User: The target is the DUF1871 domain-containing protein from Planctomycetia.
Target sequence: MADLYEVVREAVHTKWDPIGIGESALELGEYDSYVSGLCNLLRSNPSEVEVFGYLWIVETDSLGLMGNRQATEQFAKWLRELVST
Starting binder, the first parent: MLSEKELEKEIAIAEAQLEALDTLIEVFEEVAEEDSEEAKEALSEALKEASKGSKQPKTIYRFQKKSGNVELTLEFVKRYRERYEENFEELLQ

Predicted structure:
């Protein structure tokens, strides 16, 4: 049974992975602290811009990266489509 | 939307951060080569202190605590630096 948390957790580590850690990211749960908040946002029927905003803050504020706008926009779109009915 | 002066400041900050990451990589390489528990502990304490005031050391410290491995953390810092530089270069274009 794939619940939202587990699907999003895997996607954040394997599809997005903003640091580019690779296999170690999922095993160590590097991004786990952001997954619940992202899931709560996704359950609120968010706009794509709102999903991007959350991810951008994680990437630039929490992780200290410059940010990859195109990759993060693409992932936000994928997440939005994941939860659309 | 950045003024020319604001952009110059952002470039200087990014270049300083890349230099700091280069220095950190050198330190991790030395500690990995020495392979002593004293050196590893000193590195961990220095990184913990740096993490209190800076996002990049905080991110690296979190990974080191999870991995418990100087060589894995060195590889992580190298990938972190590479990604930071790639995004910085894209900003300049």
Structures and effects here all come from a structural model: they are plausible predictions, and none has been verified by experiment.

User: The first variant makes two replacements on the binder's helix 4, F76V and F88L. In the parent, F76 packs against the target's I19 and I21, and F88 against its M66. Any binding benefit from the pair?

Reply: None predicted. It's a serious liability, so the parent stays. V76 keeps only I21, and L88 has no steady contact with the target. The likely reason is that smaller, non-aromatic side chains cover less of this oily surface, though the pair can't be separated.

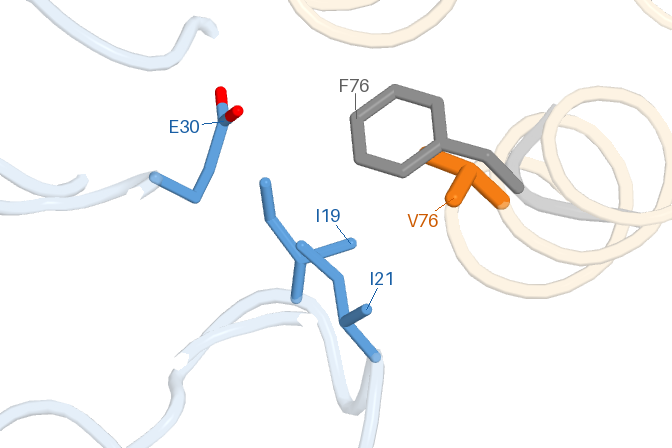
F76V, with the old side chain in gray, the new one in orange and the target's I19, I21 and E30 in blue. Throughout, dashed lines are the polar contacts of just the one model drawn; the description keeps to bonds found in a majority of the models.

User: Next is K66E, on helix 3. K66 forms a salt bridge with the target's E30 and hydrogen-bonds to the backbone of G29 and E30. Is K66E an upgrade?

Reply: No, a steep predicted downgrade, and the parent is kept. The model finds no reliable placement for E66. The probable cause is charge: a negative side chain now faces the negative E30, so attraction becomes repulsion.

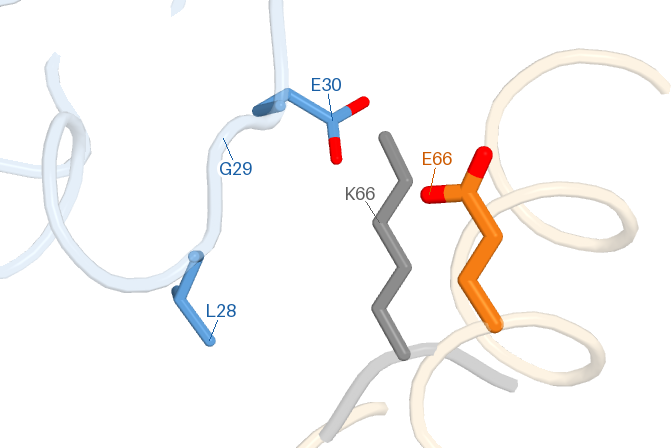
K66E beside the target's L28, G29 and E30.

User: Now Q56D on helix 3 together with Y80F on helix 4. Q56 only grazes the target's G64. Y80 packs on I19 and L65 and hydrogen-bonds to the backbone of L63 and G64. Any binding penalty from this pair?

Reply: Yes, a large one is predicted, and the parent is unchanged. F80 still packs on I19 and L65, but its hydrogen bonds are gone, while D56 sits loosely near L63 and G64. Losing the tyrosine's hydroxyl may explain much of this, but Q56D could contribute too.

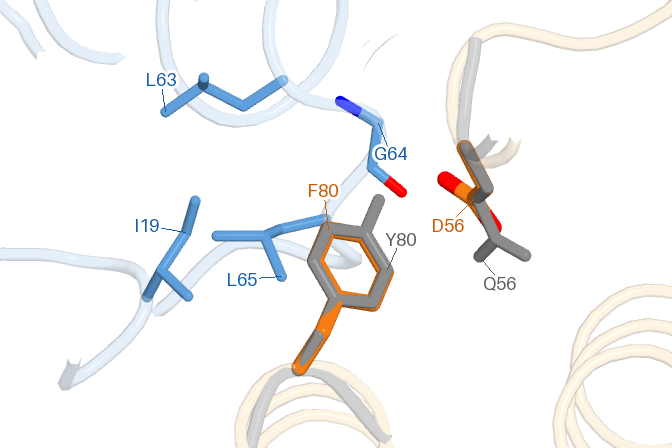
Y80F and Q56D near the target's I19, L63, G64 and L65.

User: N87F is a single replacement on helix 4. N87 rests against M66, G67 and N68 of the target. Does N87F improve binding to the target?

Reply: No, it is predicted to make binding much worse, so the parent carries on. F87 touches the same three target residues, and the one recorded loss is distant: the binder's F63 no longer packs on E30. These contacts don't really explain so large a drop.

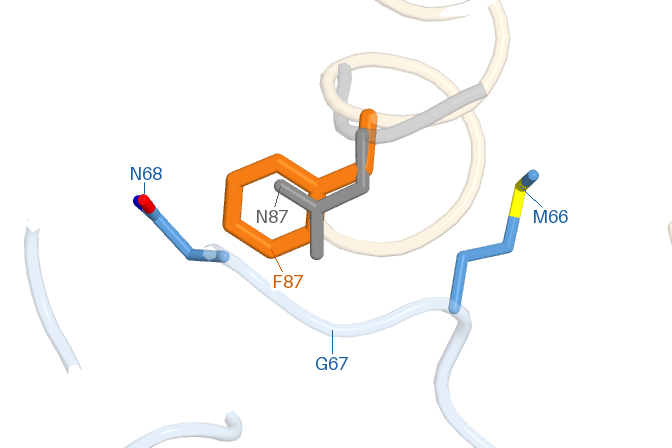
N87F against the target's M66, G67 and N68.

User: K55 on helix 3 packs on the target's D61 and G64 and forms a salt bridge with D61. Had the designers chosen K55Y, would the binder have held onto the target more firmly?

Reply: No, far less firmly, by the model's estimate. The parent stays. Y55 has no dependable position in the predicted complex. Tyrosine is neutral, so it can't replace lysine's charge attraction to D61, which is the likeliest reason.

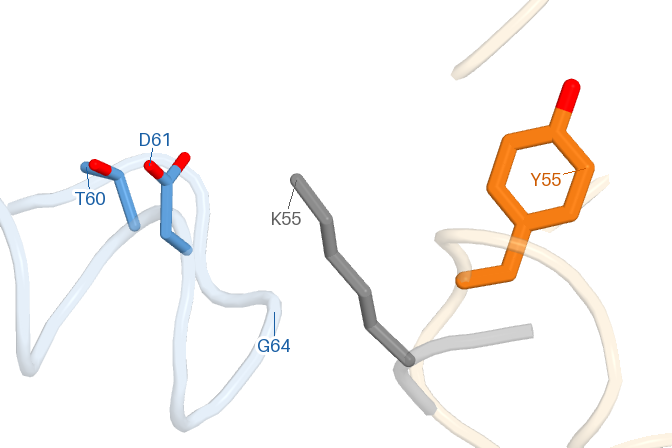
K55Y near the target's T60, D61 and G64.

User: I am working through a panel of designs and would really appreciate your view: do T59I on helix 3 and R83Q on helix 4 make the binder stick better to the target? T59 packs on L63 and hydrogen-bonds to its backbone; R83 hydrogen-bonds to the backbone of P18.

Reply: No, binding is predicted to get worse, and the parent is retained. I59 still packs on L63, and Q83 packs on I19 and L65, but both original hydrogen bonds disappear. Isoleucine's side chain can't form one, which may matter here. The variant doesn't show which replacement does more harm.

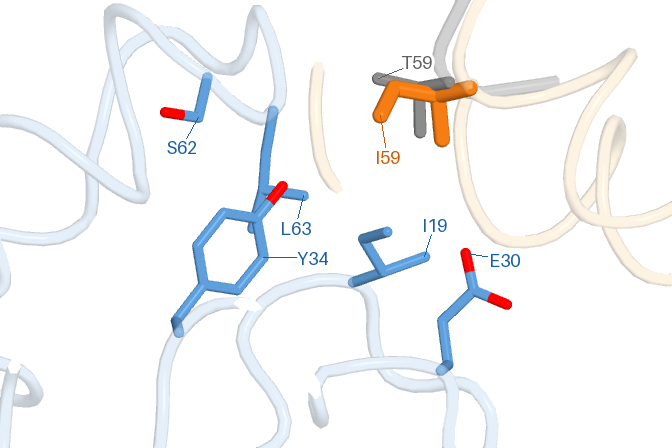
T59I with the target's I19, E30, Y34, S62 and L63.

User: Q17N lies on helix 1, where Q17 has no steady contact with the target. Any binding benefit from it?

Reply: Yes, a predicted benefit, and this variant becomes the parent. N17 doesn't touch the target either. Elsewhere on the binder, A14 now packs on M66 and Q56 hydrogen-bonds to the backbone of G64. How a replacement at position 17 would bring that about isn't clear from the contacts.

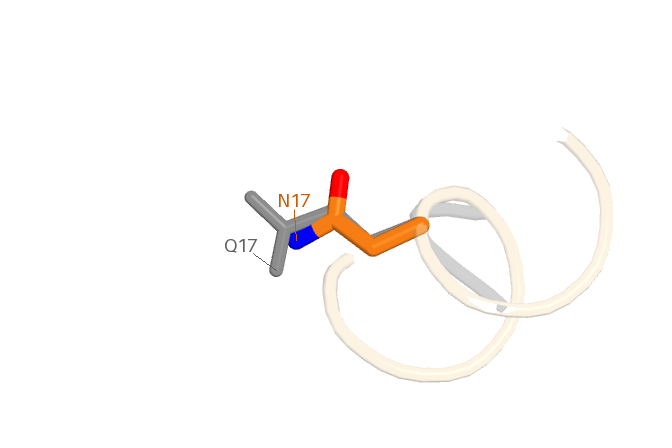
Q17N, with no target residue close enough to be drawn.

User: From that new parent, L72F and Y84F both fall on helix 4. L72 only brushes the target's L28, while Y84 packs on L65 and M66. Is the pair an upgrade?

Reply: No, a predicted downgrade, and the Q17N parent remains. F72 sits loosely near S24 and L28, and F84 keeps both of Y84's contacts. The binder's T59 stops packing on L63, but nothing at the two changed positions clearly accounts for the result.

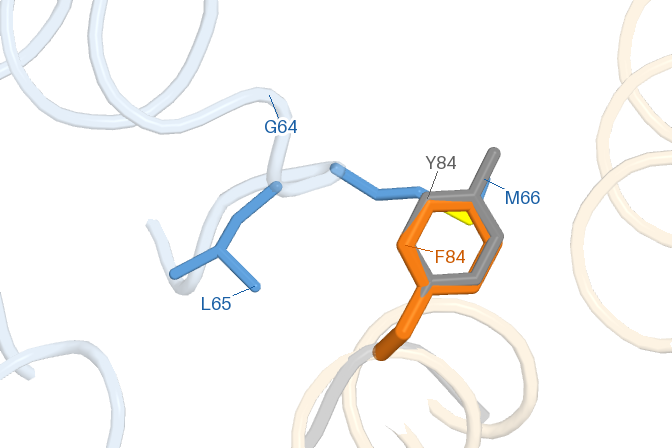
Y84F beside the target's G64, L65 and M66.

User: F76Y revisits helix 4, where F76 packs on I19 and I21 of the target. Any binding penalty from adding a hydroxyl?

Reply: Yes, a predicted penalty, so the parent holds. That happens even though Y76 keeps both isoleucines and adds packing and a hydrogen bond with E30. Perhaps placing a polar hydroxyl in a mostly oily spot costs more than the new bond returns.

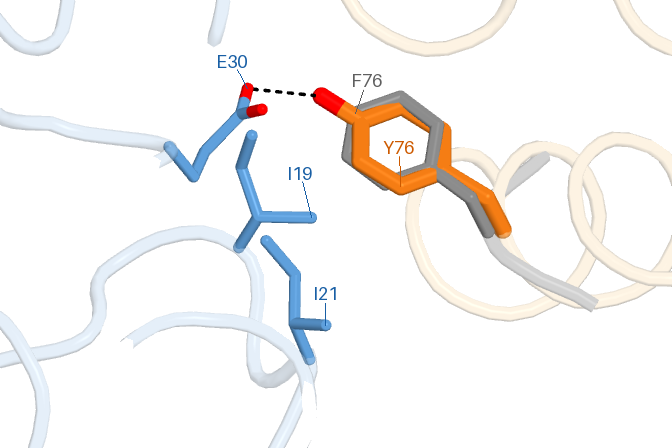
F76Y near the target's I19, I21 and E30.

User: R83 on helix 4 packs on the target's P18 and hydrogen-bonds to its backbone. Does R83K improve binding to the target?

Reply: No, it's predicted to be roughly neutral, and the parent is not replaced. K83 gives up P18 but packs on I19 and L65 instead. Both side chains are long and positively charged, which may be why the exchange evens out.

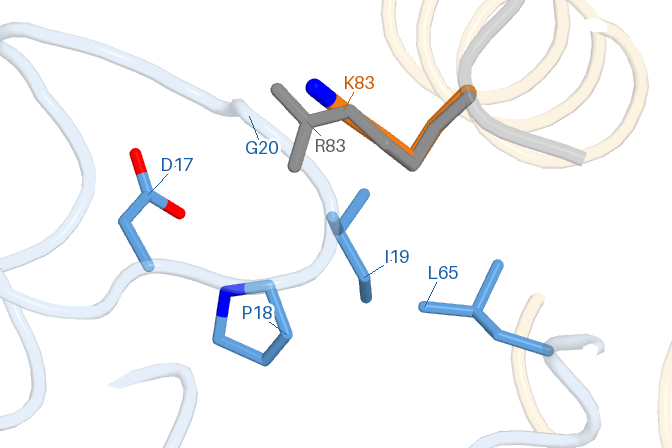
R83K near the target's D17, P18, I19, G20 and L65.

User: N87Q and L91F sit near the end of helix 4. N87 packs on M66 and G67, and L91 packs on M66. Had the designers chosen this pair, would the binder have held onto the target more firmly?

Reply: Yes, more firmly, according to the prediction, and the variant becomes the new parent. Q87 keeps its packing and adds hydrogen bonds to E59 and to the backbone of M66 and G67. F91 still packs on M66. Glutamine's longer polar side chain may help by reaching more partners, but the two replacements came together, so neither can claim the gain.

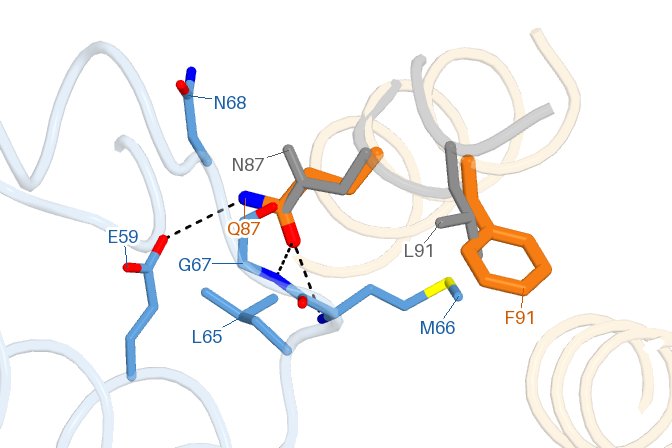
N87Q and L91F with the target's E59, L65, M66, G67 and N68.

User: I am still going through the panel and would value your view: does K55H make the binder stick better to the target? In the current parent, K55 packs on D61 and G64 and has its salt bridge to D61.

Reply: No, binding is predicted to be worse, so the parent stands. H55 packs on D61 and hydrogen-bonds to both its side chain and its backbone, but the salt bridge and the G64 contact are lost. Histidine is usually mostly neutral, so it probably answers D61's negative charge less well than lysine does.

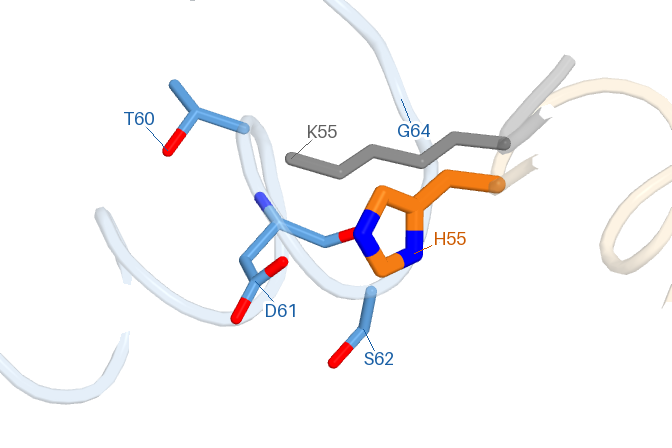
K55H near the target's T60, D61, S62 and G64.

User: F91Y alters the residue that now packs on the target's M66 from helix 4. Any binding benefit from it?

Reply: No benefit and no harm, as far as the model can tell. The parent is kept. Y91 still packs on M66, though the binder's Q87 loses its hydrogen bond to E59. Both residues are aromatic and similar in size, which fits a near tie.

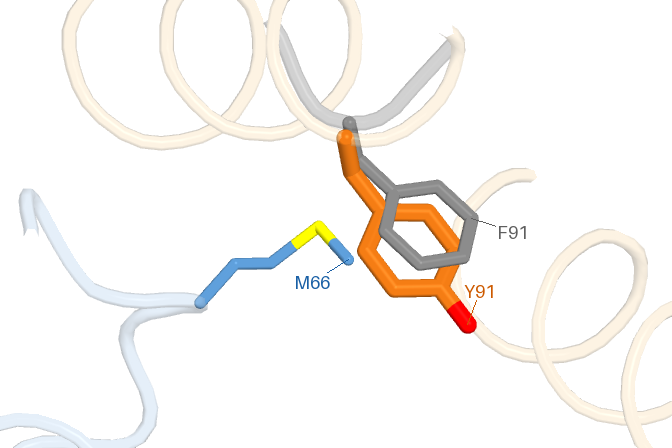
F91Y against the target's M66.

User: The next variant joins K66N on helix 3 with Y84W on helix 4. K66 packs on E30, with a salt bridge to it and a hydrogen bond to its backbone; Y84 packs on L65 and M66. Is the pair an upgrade?

Reply: No, a large predicted downgrade, and the parent doesn't change. W84 keeps its packing and gains a hydrogen bond to the backbone of G64, but N66 only skims L28 and E30. Asparagine has no charge to offer E30, a likely part of the problem, though W84's share can't be separated out.

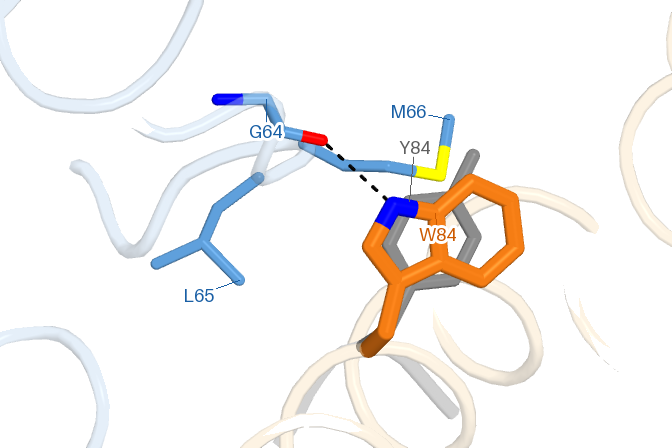
Y84W beside the target's G64, L65 and M66.

User: F76H puts histidine where F76 packs on I19 and I21. Any binding penalty from that?

Reply: Yes, a heavy one is predicted, and the parent survives. H76 still touches both isoleucines, but its ring is more polar than phenylalanine's and probably suits oily neighbors less. Contacts elsewhere also fade: A14 with M66, T59 with L63, and K66's packing on E30.

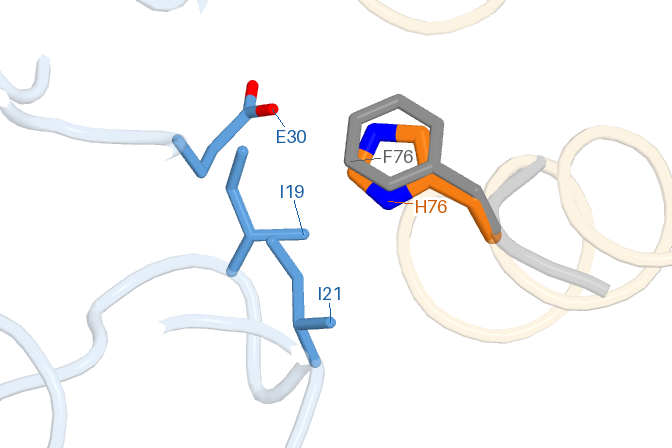
F76H near the target's I19, I21 and E30.

User: F63M on helix 3 comes with Y80K on helix 4. F63 packs on L28 and E30. Y80 packs on I19 and L65 and hydrogen-bonds to the backbone of L63 and G64. Does this pair improve binding to the target?

Reply: No, it's predicted to make binding much worse, so the parent stays. M63 has only faint contact with I19 and E30. K80 packs on G64 and L65 and keeps the bond to L63's backbone, but loses I19 and the bond to G64. Both positions give up an aromatic ring, a plausible shared cause.

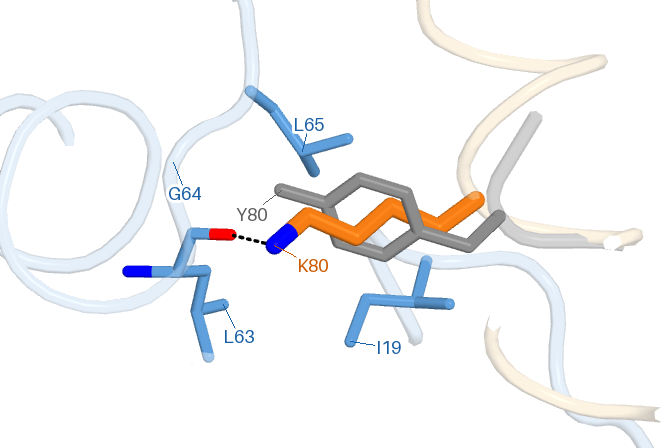
Y80K near the target's I19, L63, G64 and L65.

User: F63I on helix 3 is paired with F88H on helix 4. F63 packs on L28 and E30, and F88 on M66. Had the designers chosen them, would the binder have held on more firmly?

Reply: No, less firmly, the model suggests, and the parent is retained. H88 still packs on M66, but I63 only lightly meets I19 and E30. A new salt bridge from the binder's R62 to E30 doesn't rescue the variant. Isoleucine's smaller, non-aromatic side chain may fill the space by L28 less well, but F88H may also contribute.

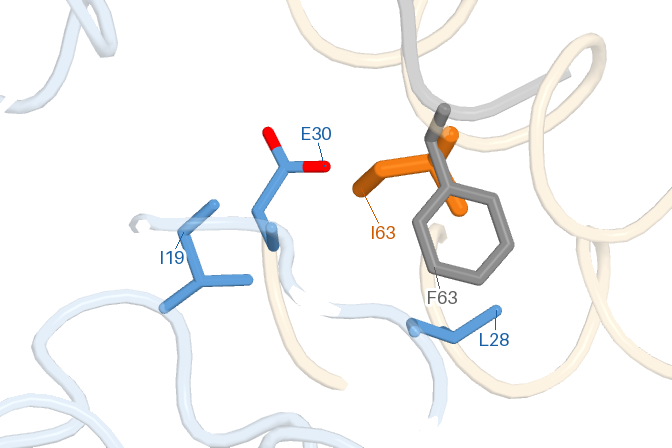
F63I near the target's I19, L28 and E30.

User: One more from the panel, and I'd again be glad of your view: does K66R make the binder stick better to the target? K66 has its packing, salt bridge and backbone hydrogen bond at E30.

Reply: No, binding is predicted to stay roughly where it was, so the parent remains. R66 keeps the salt bridge, packs on L28, G29 and E30, and hydrogen-bonds to the backbone of G29. Q87 loses its bond to E59. Arginine preserves the positive charge, which probably explains the tie.

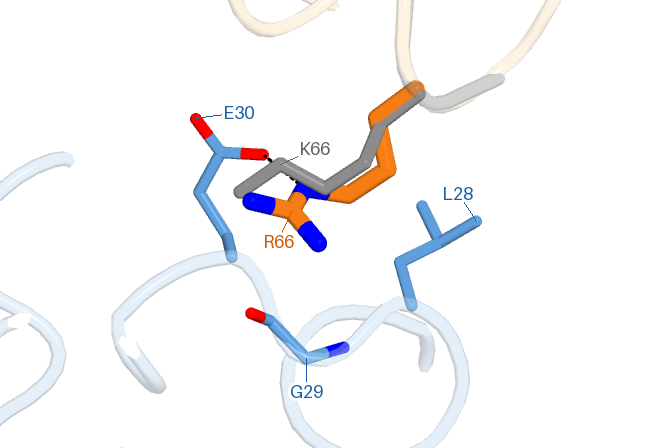
K66R with the target's L28, G29 and E30.

User: Which design finishes best, then?

Reply: The parent carrying Q17N, N87Q and L91F, which is predicted to be far better than the starting design.
Final binder sequence: MLSEKELEKEIAIAEANLEALDTLIEVFEEVAEEDSEEAKEALSEALKEASKGSKQPKTIYRFQKKSGNVELTLEFVKRYRERYEEQFEEFLQ

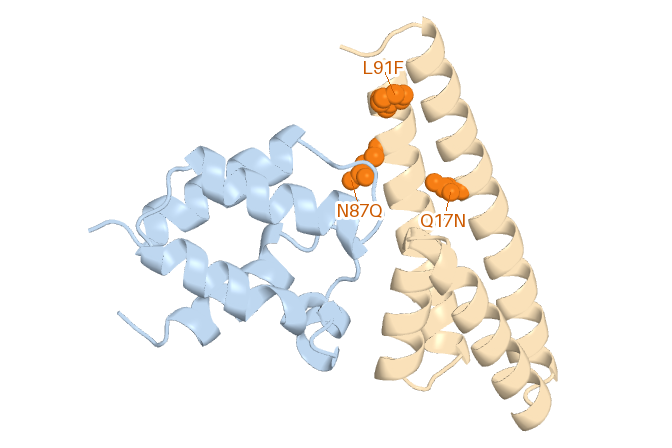
The whole final complex, with the target in pale blue, the binder in pale orange and the side chains that differ from the start as orange spheres.

User: What does this target want from a binder?

Reply: The predictions favor positive charge on helix 3 facing the target's acidic residues. At 66, opposite E30, lysine and arginine do equally well, while glutamate is very damaging. At 55, opposite D61, lysine outdoes tyrosine and histidine.

On helix 4, they favor phenylalanine at 76, against I19 and I21; tyrosine and histidine both lose ground there, even with the packing kept. Y80 seems to matter for both its ring and its hydrogen bonds, and F63 and F88 look best left aromatic, but the changes at these three positions were only tried in pairs. The same doubt covers T59 and Y84, where no replacement appears in a winning variant.

Around M66, avoid phenylalanine at 87. Glutamine there belongs to a winning pair with F91, and tyrosine serves about as well at 91. At 83, lysine matches arginine. Finally, Q17N is a reminder that a residue touching nothing on the target can still shift the prediction, and that keeping a contact doesn't guarantee keeping the predicted binding.